A nanobody against a ubiquitin-like domain from Bangiophyceae

The binder covers a surface where a helix lies beside a pair of strands and their connecting loop, offering hydrophobic side chains, charged groups and exposed backbone. The target is a ubiquitin-like domain-containing protein from Bangiophyceae, possibly just one domain of it.

Target sequence: MIDVICDDRLGVKLRVRCNPDDTIADLKKLIAAQTGTRAEKLRIQKFYTVYKDHIMLSDYEIKHGTEVEIYYD

Starting nanobody: QVQLQESGGGLVQAGSSLRLACAATGSIFNPSIMGWYRQAPGKQRGMVAIISLFGITEYADSVKGRFTISRDNAKNTVYLQMNSLKPEDTATYYCHAVLLEVTRSSVRRYDYWGQGTQVTVSS

The two are predicted to dock like this:
């Protein structure tokens, strides 16, 4: 289990517990369940890299304590 | 570890307004759900209003149209605007916060409660 820090840069900061072999789509589902929003409304990125749904967290080198940006459409 | 600090209760006449506030401290992370519950003497504690992190609200039927819940995520604070107060709104109002930890296989729920603030509405 790793903790990923999700920050919307507008005052929301979340700790999400997940596995390194979860996909970005799985992470979106966990965020959605934790926040009461819809996973398909979420975009996750770090700097200029928008993370693709089918890729594992570990493949993006997302580790325990990694901070990612979340956006809502 | 989350601590809830309530303010804004008091004694008012029927038809008046009050605004309750509750700040969550002790964590940099926002609770998934915040809300207000109330309990009058001899009654069960009941939901008044709840709000999700992104603004989805639910109200008890008895307060719809009169009460408005809102949330400032940057301040980690929830508000209850109570208009057109009636004597039957008299109760202790408790702030409530829910942290959810959701994994692919489990849901863990942590509930935090304030100490309560008294609202008394006289006729």
């Amino acid at each position: 289990m790793i903790d990923v820090i999700c920050d919307d840069r507008l005052g929301v900061k979340l700790r999400v517990r997940c596995n390194p072999d979860d996909t970005i789509a799985d992470l979106k589902k966990l965020i959605a369940a934790q926040t009461g929003t819809r996973a398909e409304k979420l975009r996750i990125q770090k700097f200029y890299t928008v993370y693709k749904d089918h890729i594992m967290l570990s493949d993006y080198e997302i580790k325990h304590g990694t901070e990612v940006e979340i956006y809502y459409d | 570890q989350v601590q809830l600090q309530e303010s804004g209760g008091g004694l008012v006449q029927a038809g008046s307004s009050l605004r309750l506030a509750c700040a969550a401290t002790g964590s940099i992370f926002n609770p998934s759900i915040m809300g207000w519950y109330r309990q009058a003497p001899g009654k069960q504690r009941g939901m008044v209003a709840i709000i999700s992190l992104f603004g989805i609200t639910e109200y008890a039927d008895s307060v719809k149209g009169r009460f408005t819940i809102s949330r400032d995520n940057a301040k980690n604070t929830v508000y209850l605007q109570m208009n057109s107060l009636k004597p039957e709104d008299t109760a202790t109002y408790y702030c409530h916060a829910v942290l959810l930890e959701v994994t692919r296989s489990s849901v863990r729920r942590y509930d935090y409660w304030g100490q309560g603030t008294q609202v008394t509405v006289s006729s």

All structures and binding changes here come from computation, and none was measured in a lab. Residues are numbered sequentially along each chain, without an antibody scheme. Each variant is made from and compared with the parent sequence, the best design up to that point.

1. Would L to E at position 100 likely compromise the binder's hold on the target? Yes, severely, by prediction. In CDR3, the backbone of L100 hydrogen-bonds to target Q34, but the variant has no reliable placement on the target. Glutamate has the same backbone, so the trouble probably lies in trading a hydrophobic side chain for a charged one.

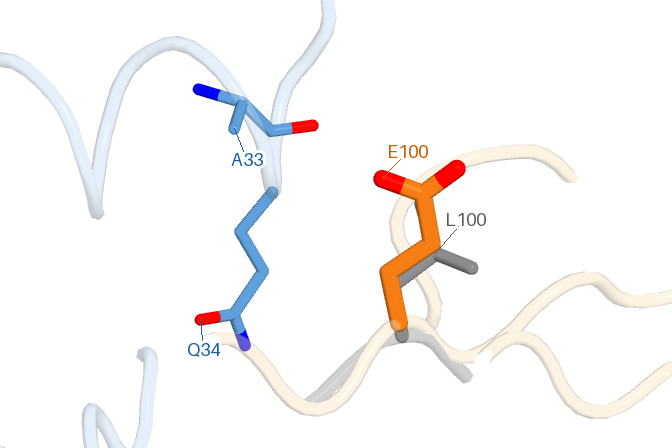
L to E at binder position 100 near target A33 and Q34, with the old side chain gray, the new one orange and target residues blue. In every panel, a dashed line is a polar contact in that particular model; a bond that most other predictions lack is treated as absent in the text.

2. True or false: F to W at position 29, together with E to W at position 101, would cost the binder some binding. False; predicted binding is about the same, and the parent stays. W29 in CDR1 covers target I5, K13, L14 and R15, as phenylalanine does. In CDR3, W101 trades a salt bridge with target R15 for packing against it. Binder N30 gains target V12, while binder I28 leaves K13. The substitutions may each be neutral or may offset one another.

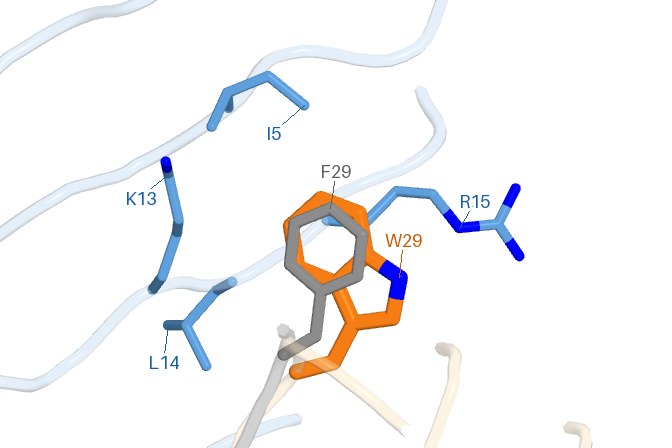
F to W at binder position 29, with target I5, K13, L14 and R15.

3. In what direction, if any, would S to I at position 32 move binding? Downward, in the prediction. S32 in CDR1 hydrogen-bonds to the backbone of target Q34, whereas the variant's binding mode is uncertain. Isoleucine lacks the hydroxyl, and its branched bulk may fit poorly so close to the helix.

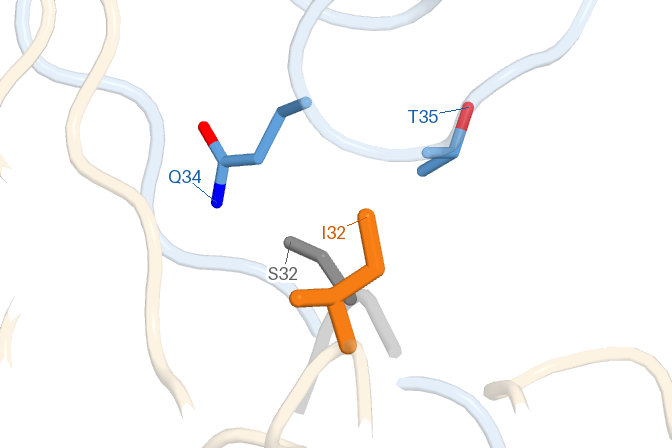
S to I at binder position 32, with target Q34 and T35.

4. Assuming a variant with N to L at position 30 were built, would it beat the parent sequence? Probably not; it is predicted to fall far short. N30 in CDR1 hydrogen-bonds to the backbone of target G11 and K13, and also pairs with K13 backbone to backbone. Leucine is similar in size but has no polar group, which may be why the variant finds no convincing fit.

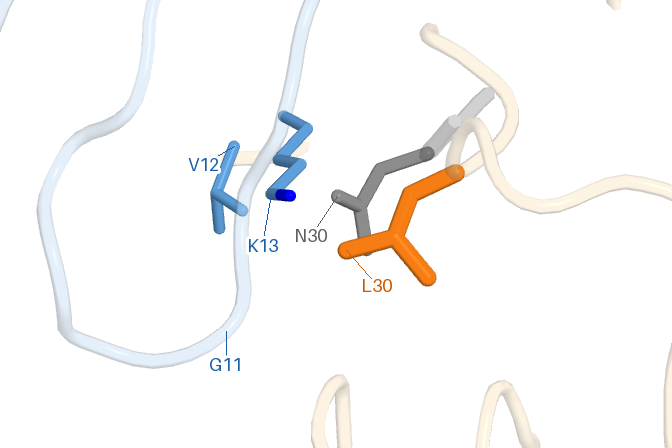
N to L at binder position 30, with target G11, V12 and K13.

5. Is a variant with F to L at position 29 and R to Q at position 104 worth pursuing for binding? No, it is expected to bind much worse. It gives up the ring that lies on the target's strands and the CDR3 charge that forms a salt bridge with target D22. No trustworthy complex emerges, and this variant cannot separate the two effects.

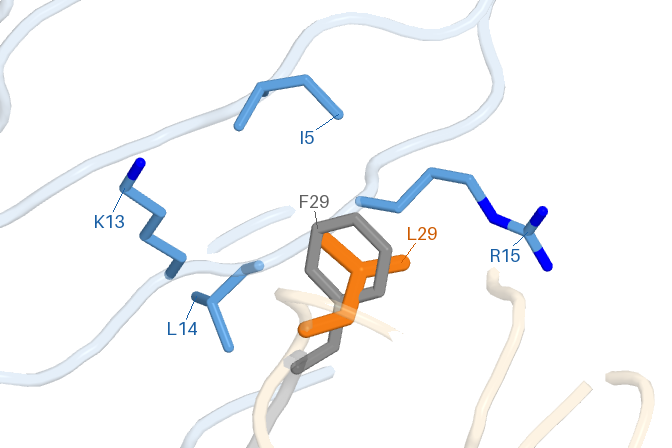
F to L at binder position 29, with target I5, K13, L14 and R15.

6. If we make F to L at position 29 alone, do we lose affinity? Yes, predicted affinity falls sharply, so this substitution is damaging even with binder R104 intact. F29 spreads across target I5, K13, L14 and R15, while the leucine variant cannot be placed with confidence. Hydrophobicity alone seems insufficient here.

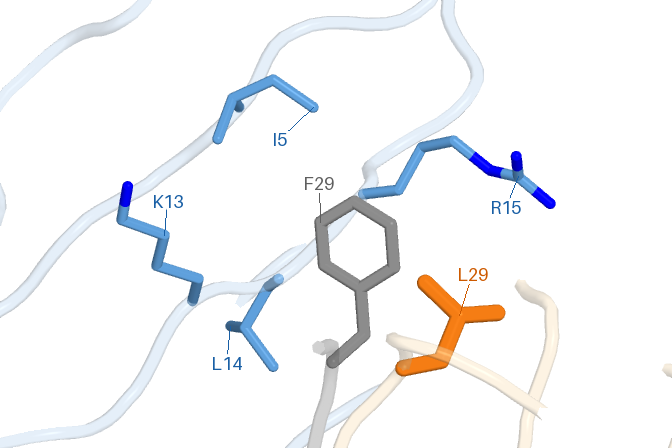
F to L at binder position 29, shown against target I5, K13, L14 and R15.

7. Would M in place of F at position 29 likely compromise the hold on the target? Yes, the modelled hold weakens greatly, again without a dependable binding mode. Methionine is longer and more flexible than leucine, but it offers no flat face either. The patch, which includes the long stems of target K13 and R15, appears to prefer a ring.

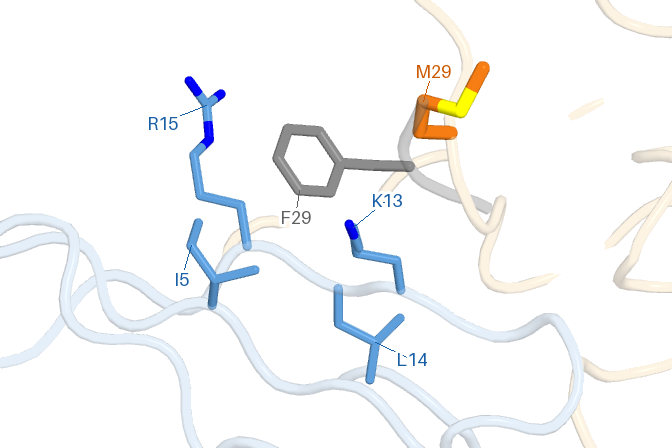
F to M at binder position 29, laid onto the earlier design's pose, with target I5, K13, L14 and R15.

8. True or false: F to S at position 54, together with E to M at position 101, would cost the binder some binding. True, binding is predicted to drop. F54 in CDR2 rests against target V12, T35, T37 and Y72, an area serine is too small to cover, and methionine cannot keep the salt bridge to target R15. The variant's placement is unclear, and either substitution could be responsible.

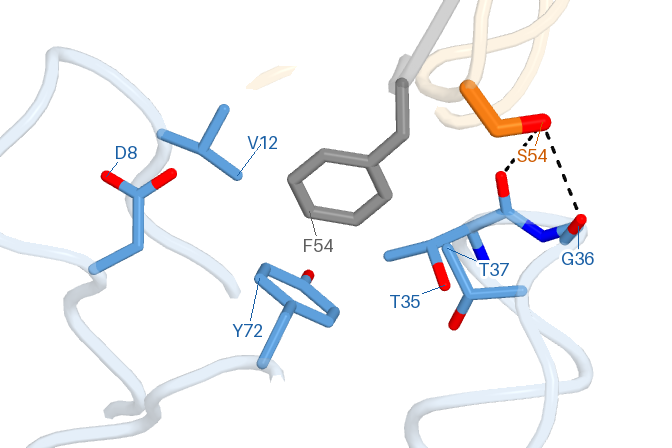
F to S at binder position 54, with target D8, V12, T35, G36, T37 and Y72.

9. In what direction, if any, would S to W at position 52 move binding? Upward, by a large predicted margin. S52 in CDR2 only grazes target T35, whereas tryptophan lies against T35 and G36, apparently filling unused space at the end of the helix. Binder F54 also gains a backbone hydrogen bond with T35, and binder R104 a salt bridge with target D26. This variant becomes the parent sequence.

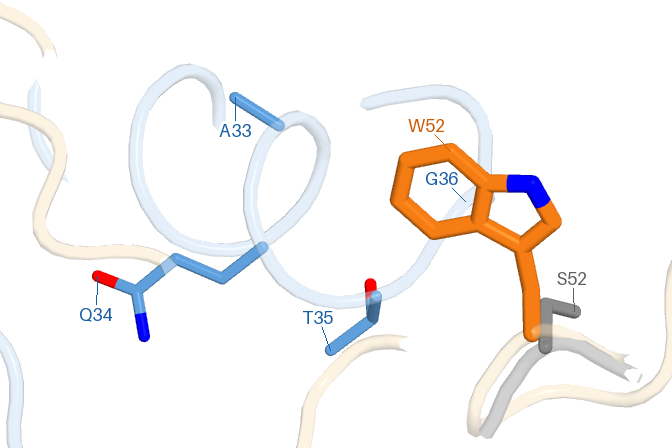
S to W at binder position 52, with target A33, Q34, T35 and G36.

10. Assuming a variant with F to Y at position 29 were built, would it beat the parent sequence? Probably not; they are predicted to be about even, so F29 stays. Tyrosine keeps the contacts with target I5, K13, L14 and R15. The ring seems to do the work, with the hydroxyl adding no evident benefit.

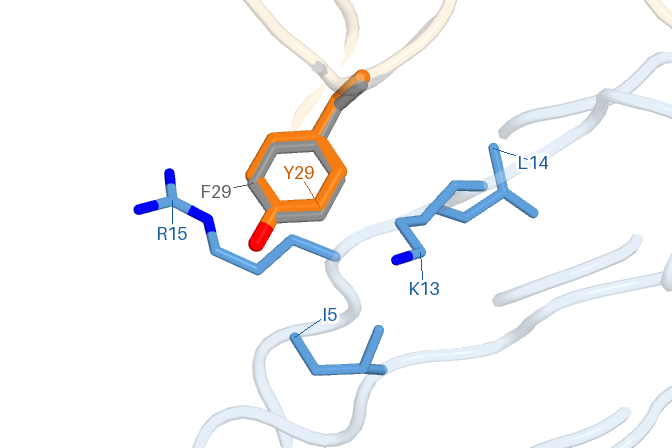
F to Y at binder position 29, with target I5, K13, L14 and R15.

11. Is a variant with N to R at position 30 and F to V at position 54 worth pursuing for binding? No, its computed binding is far worse, and its position on the target is unresolved. Arginine puts a long, positive side chain where asparagine bonds to the backbone of target K13. Valine removes the ring that reaches target V12, T35, T37 and Y72. Either change, or both, could explain the loss.

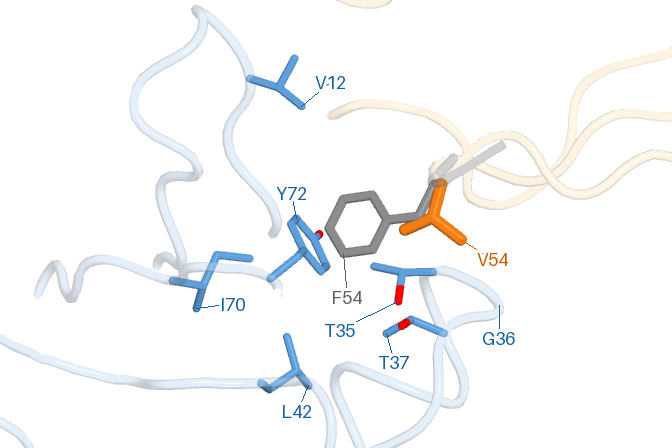
F to V at binder position 54, with target V12, T35, G36, T37, L42, I70 and Y72.

12. If we make N to Q at position 30, do we lose affinity? Yes, predicted affinity falls. Yet glutamine keeps the hydrogen bonds to the backbone of target K13 and adds one to G11, while binder F54 picks up target I70. The contacts do not explain the decline, though a longer side chain may be harder to accommodate.

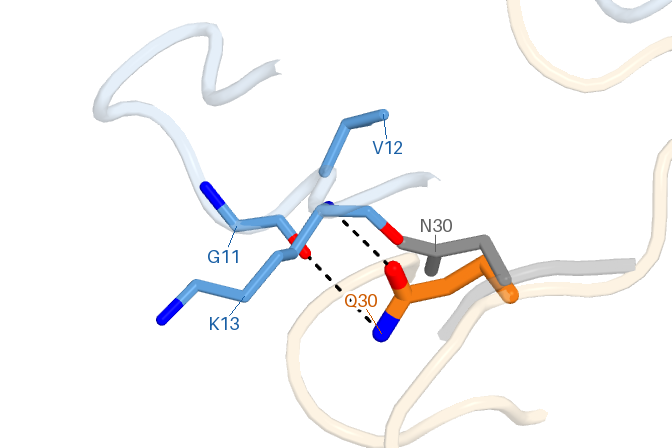
N to Q at binder position 30, with target G11, V12 and K13.

13. Would I to Y at position 28 likely compromise the hold on the target? Yes, it is predicted to loosen. I28 in CDR1 packs against target K13, but tyrosine merely brushes K13 and R15, and binder L53 loses contact with target L14. The larger ring apparently finds no comparable seat here.

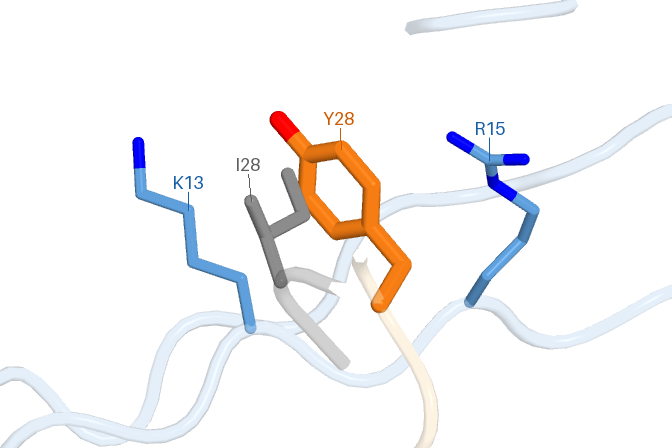
I to Y at binder position 28, with target K13 and R15.

14. True or false: N to S at position 30, together with R to F at position 104, would cost the binder some binding. False; predicted binding improves. S30 preserves the hydrogen bonds to the backbone of target K13 and packs against V12. F104 gives up salt bridges with target D22 and D26 to lie along the helix at D26, K29 and L30, and binder V102 gains a backbone hydrogen bond to target Q34. Neither substitution can be credited alone, and both enter the parent sequence.

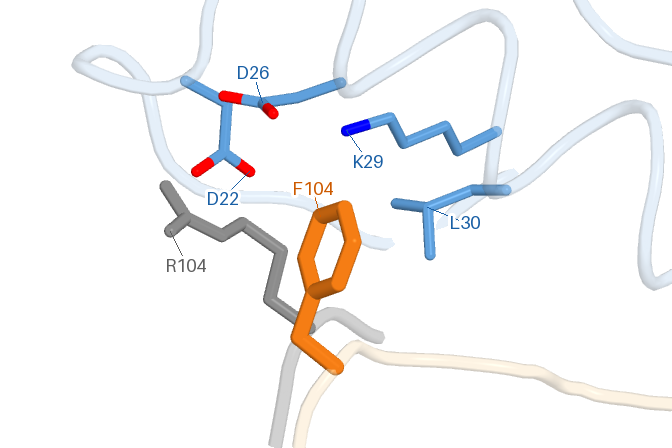
R to F at binder position 104, with target D22, D26, K29 and L30.

15. In what direction, if any, would F to L at position 29 plus L to R at position 100 move binding? Steeply downward, by prediction, with no credible arrangement of the complex. The ring on the target's strands is gone, and a charge replaces the leucine beside target Q34. Since L29 is very damaging alone in variant 6, this says little about arginine.

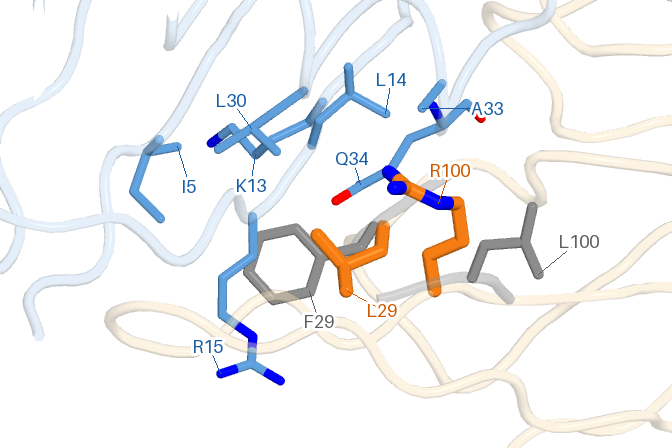
L to R at binder position 100 and F to L at 29, laid onto the earlier design's pose, with target I5, K13, L14, R15, L30, A33 and Q34.

16. Assuming a variant with W to H at position 52 were built, would it beat the parent sequence? Probably not; it is expected to fall short. W52 covers target Q34, T35 and G36, while histidine hardly reaches T35. Binder F54 loses its backbone bond to T35, although binder I28 regains target K13. A smaller, more polar ring seems unable to fill this space.

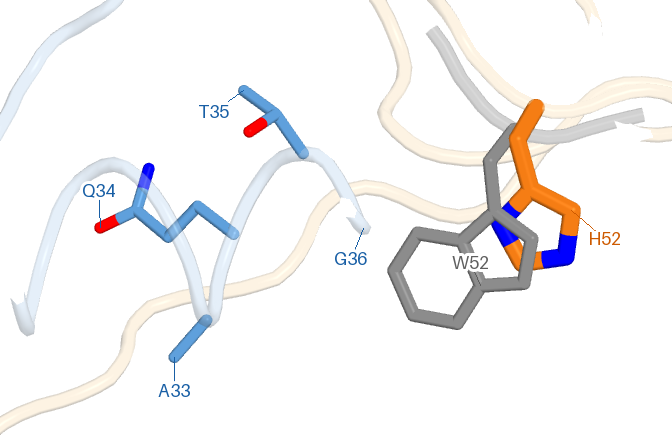
W to H at binder position 52, with target A33, Q34, T35 and G36.

17. Is a variant with L to V at position 53 worth pursuing for binding? Yes, it is predicted to bind better, and it becomes the parent sequence. This CDR2 residue packs against target V12 and T35 either way. Binder I28 gains target K13, but W52 leaves target Q34, and the backbone bonds from binder F54 to T35 and V102 to Q34 disappear. These contacts do not account for the gain; perhaps the compact valine sits more easily.

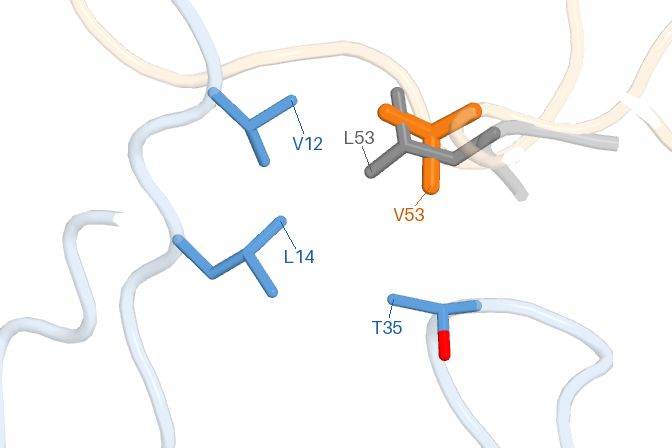
L to V at binder position 53, with target V12, L14 and T35.

18. If we make F to Y at position 104, do we lose affinity? Yes, computed affinity falls. F104 lies on target D26, K29 and L30, but tyrosine keeps only a faint touch on L30. The added hydroxyl may be hard to fit or costly to bury against this part of the helix.

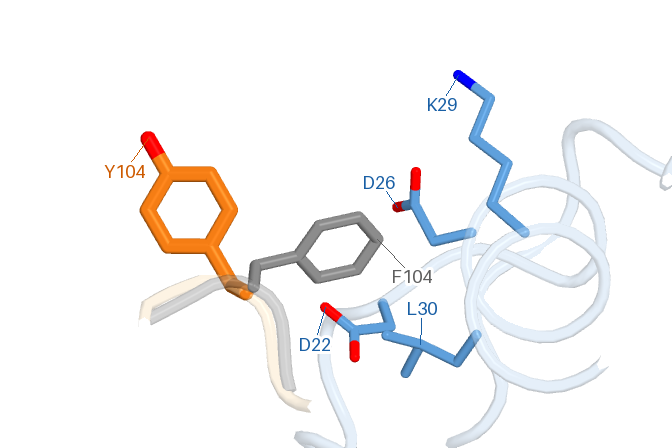
F to Y at binder position 104, with target D22, D26, K29 and L30.

19. Would F to D at position 29 likely compromise the hold on the target? Yes, a weaker hold is predicted. Aspartate might seem a match for target K13 and R15, but it only skims them and loses I5 and L14, while binder I28 also leaves K13. Opposite charge appears to be no replacement for a broad ring.

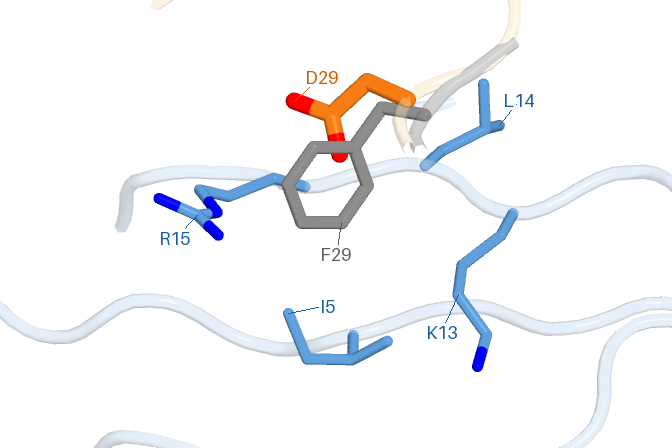
F to D at binder position 29, with target I5, K13, L14 and R15.

The best design overall is variant 17, which carries N to S at position 30, S to W at 52, L to V at 53 and R to F at 104. It is predicted to bind far better than the starting nanobody, and its interface is modelled with confidence.

Final sequence: QVQLQESGGGLVQAGSSLRLACAATGSIFSPSIMGWYRQAPGKQRGMVAIIWVFGITEYADSVKGRFTISRDNAKNTVYLQMNSLKPEDTATYYCHAVLLEVTFSSVRRYDYWGQGTQVTVSS

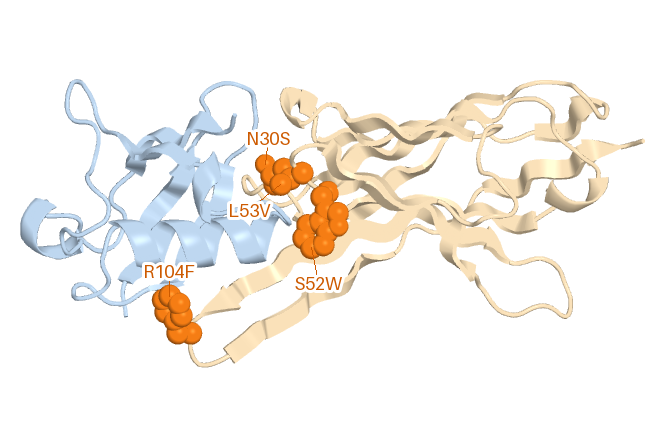
The whole final complex, with the target pale blue, the binder pale orange and the side chains that differ from the start as orange spheres.

Against the target's strands, the predictions favor an aromatic ring at binder position 29, with F or Y serving equally and W tolerated in a paired substitution. They also favor isoleucine over tyrosine at 28 and a small polar residue at 30, next to the backbone of target K13. At the end of the helix, they favor serine at binder position 32, a large tryptophan at 52 over target T35 and G36, and valine at 53 against target V12 and T35. Phenylalanine at 54 is worth retaining, though it is only ever replaced alongside another substitution. Along the helix, they favor leucine at binder position 100 and phenylalanine over tyrosine at 104. Binder E101 keeps its salt bridge to target R15, but that bridge may be dispensable.

The predictions argue against L, M or D at binder position 29, L or Q at 30, I at 32, S or H at 52, and E at 100. Overall, they favor well-fitted nonpolar packing, with small polar side chains where the target exposes its backbone.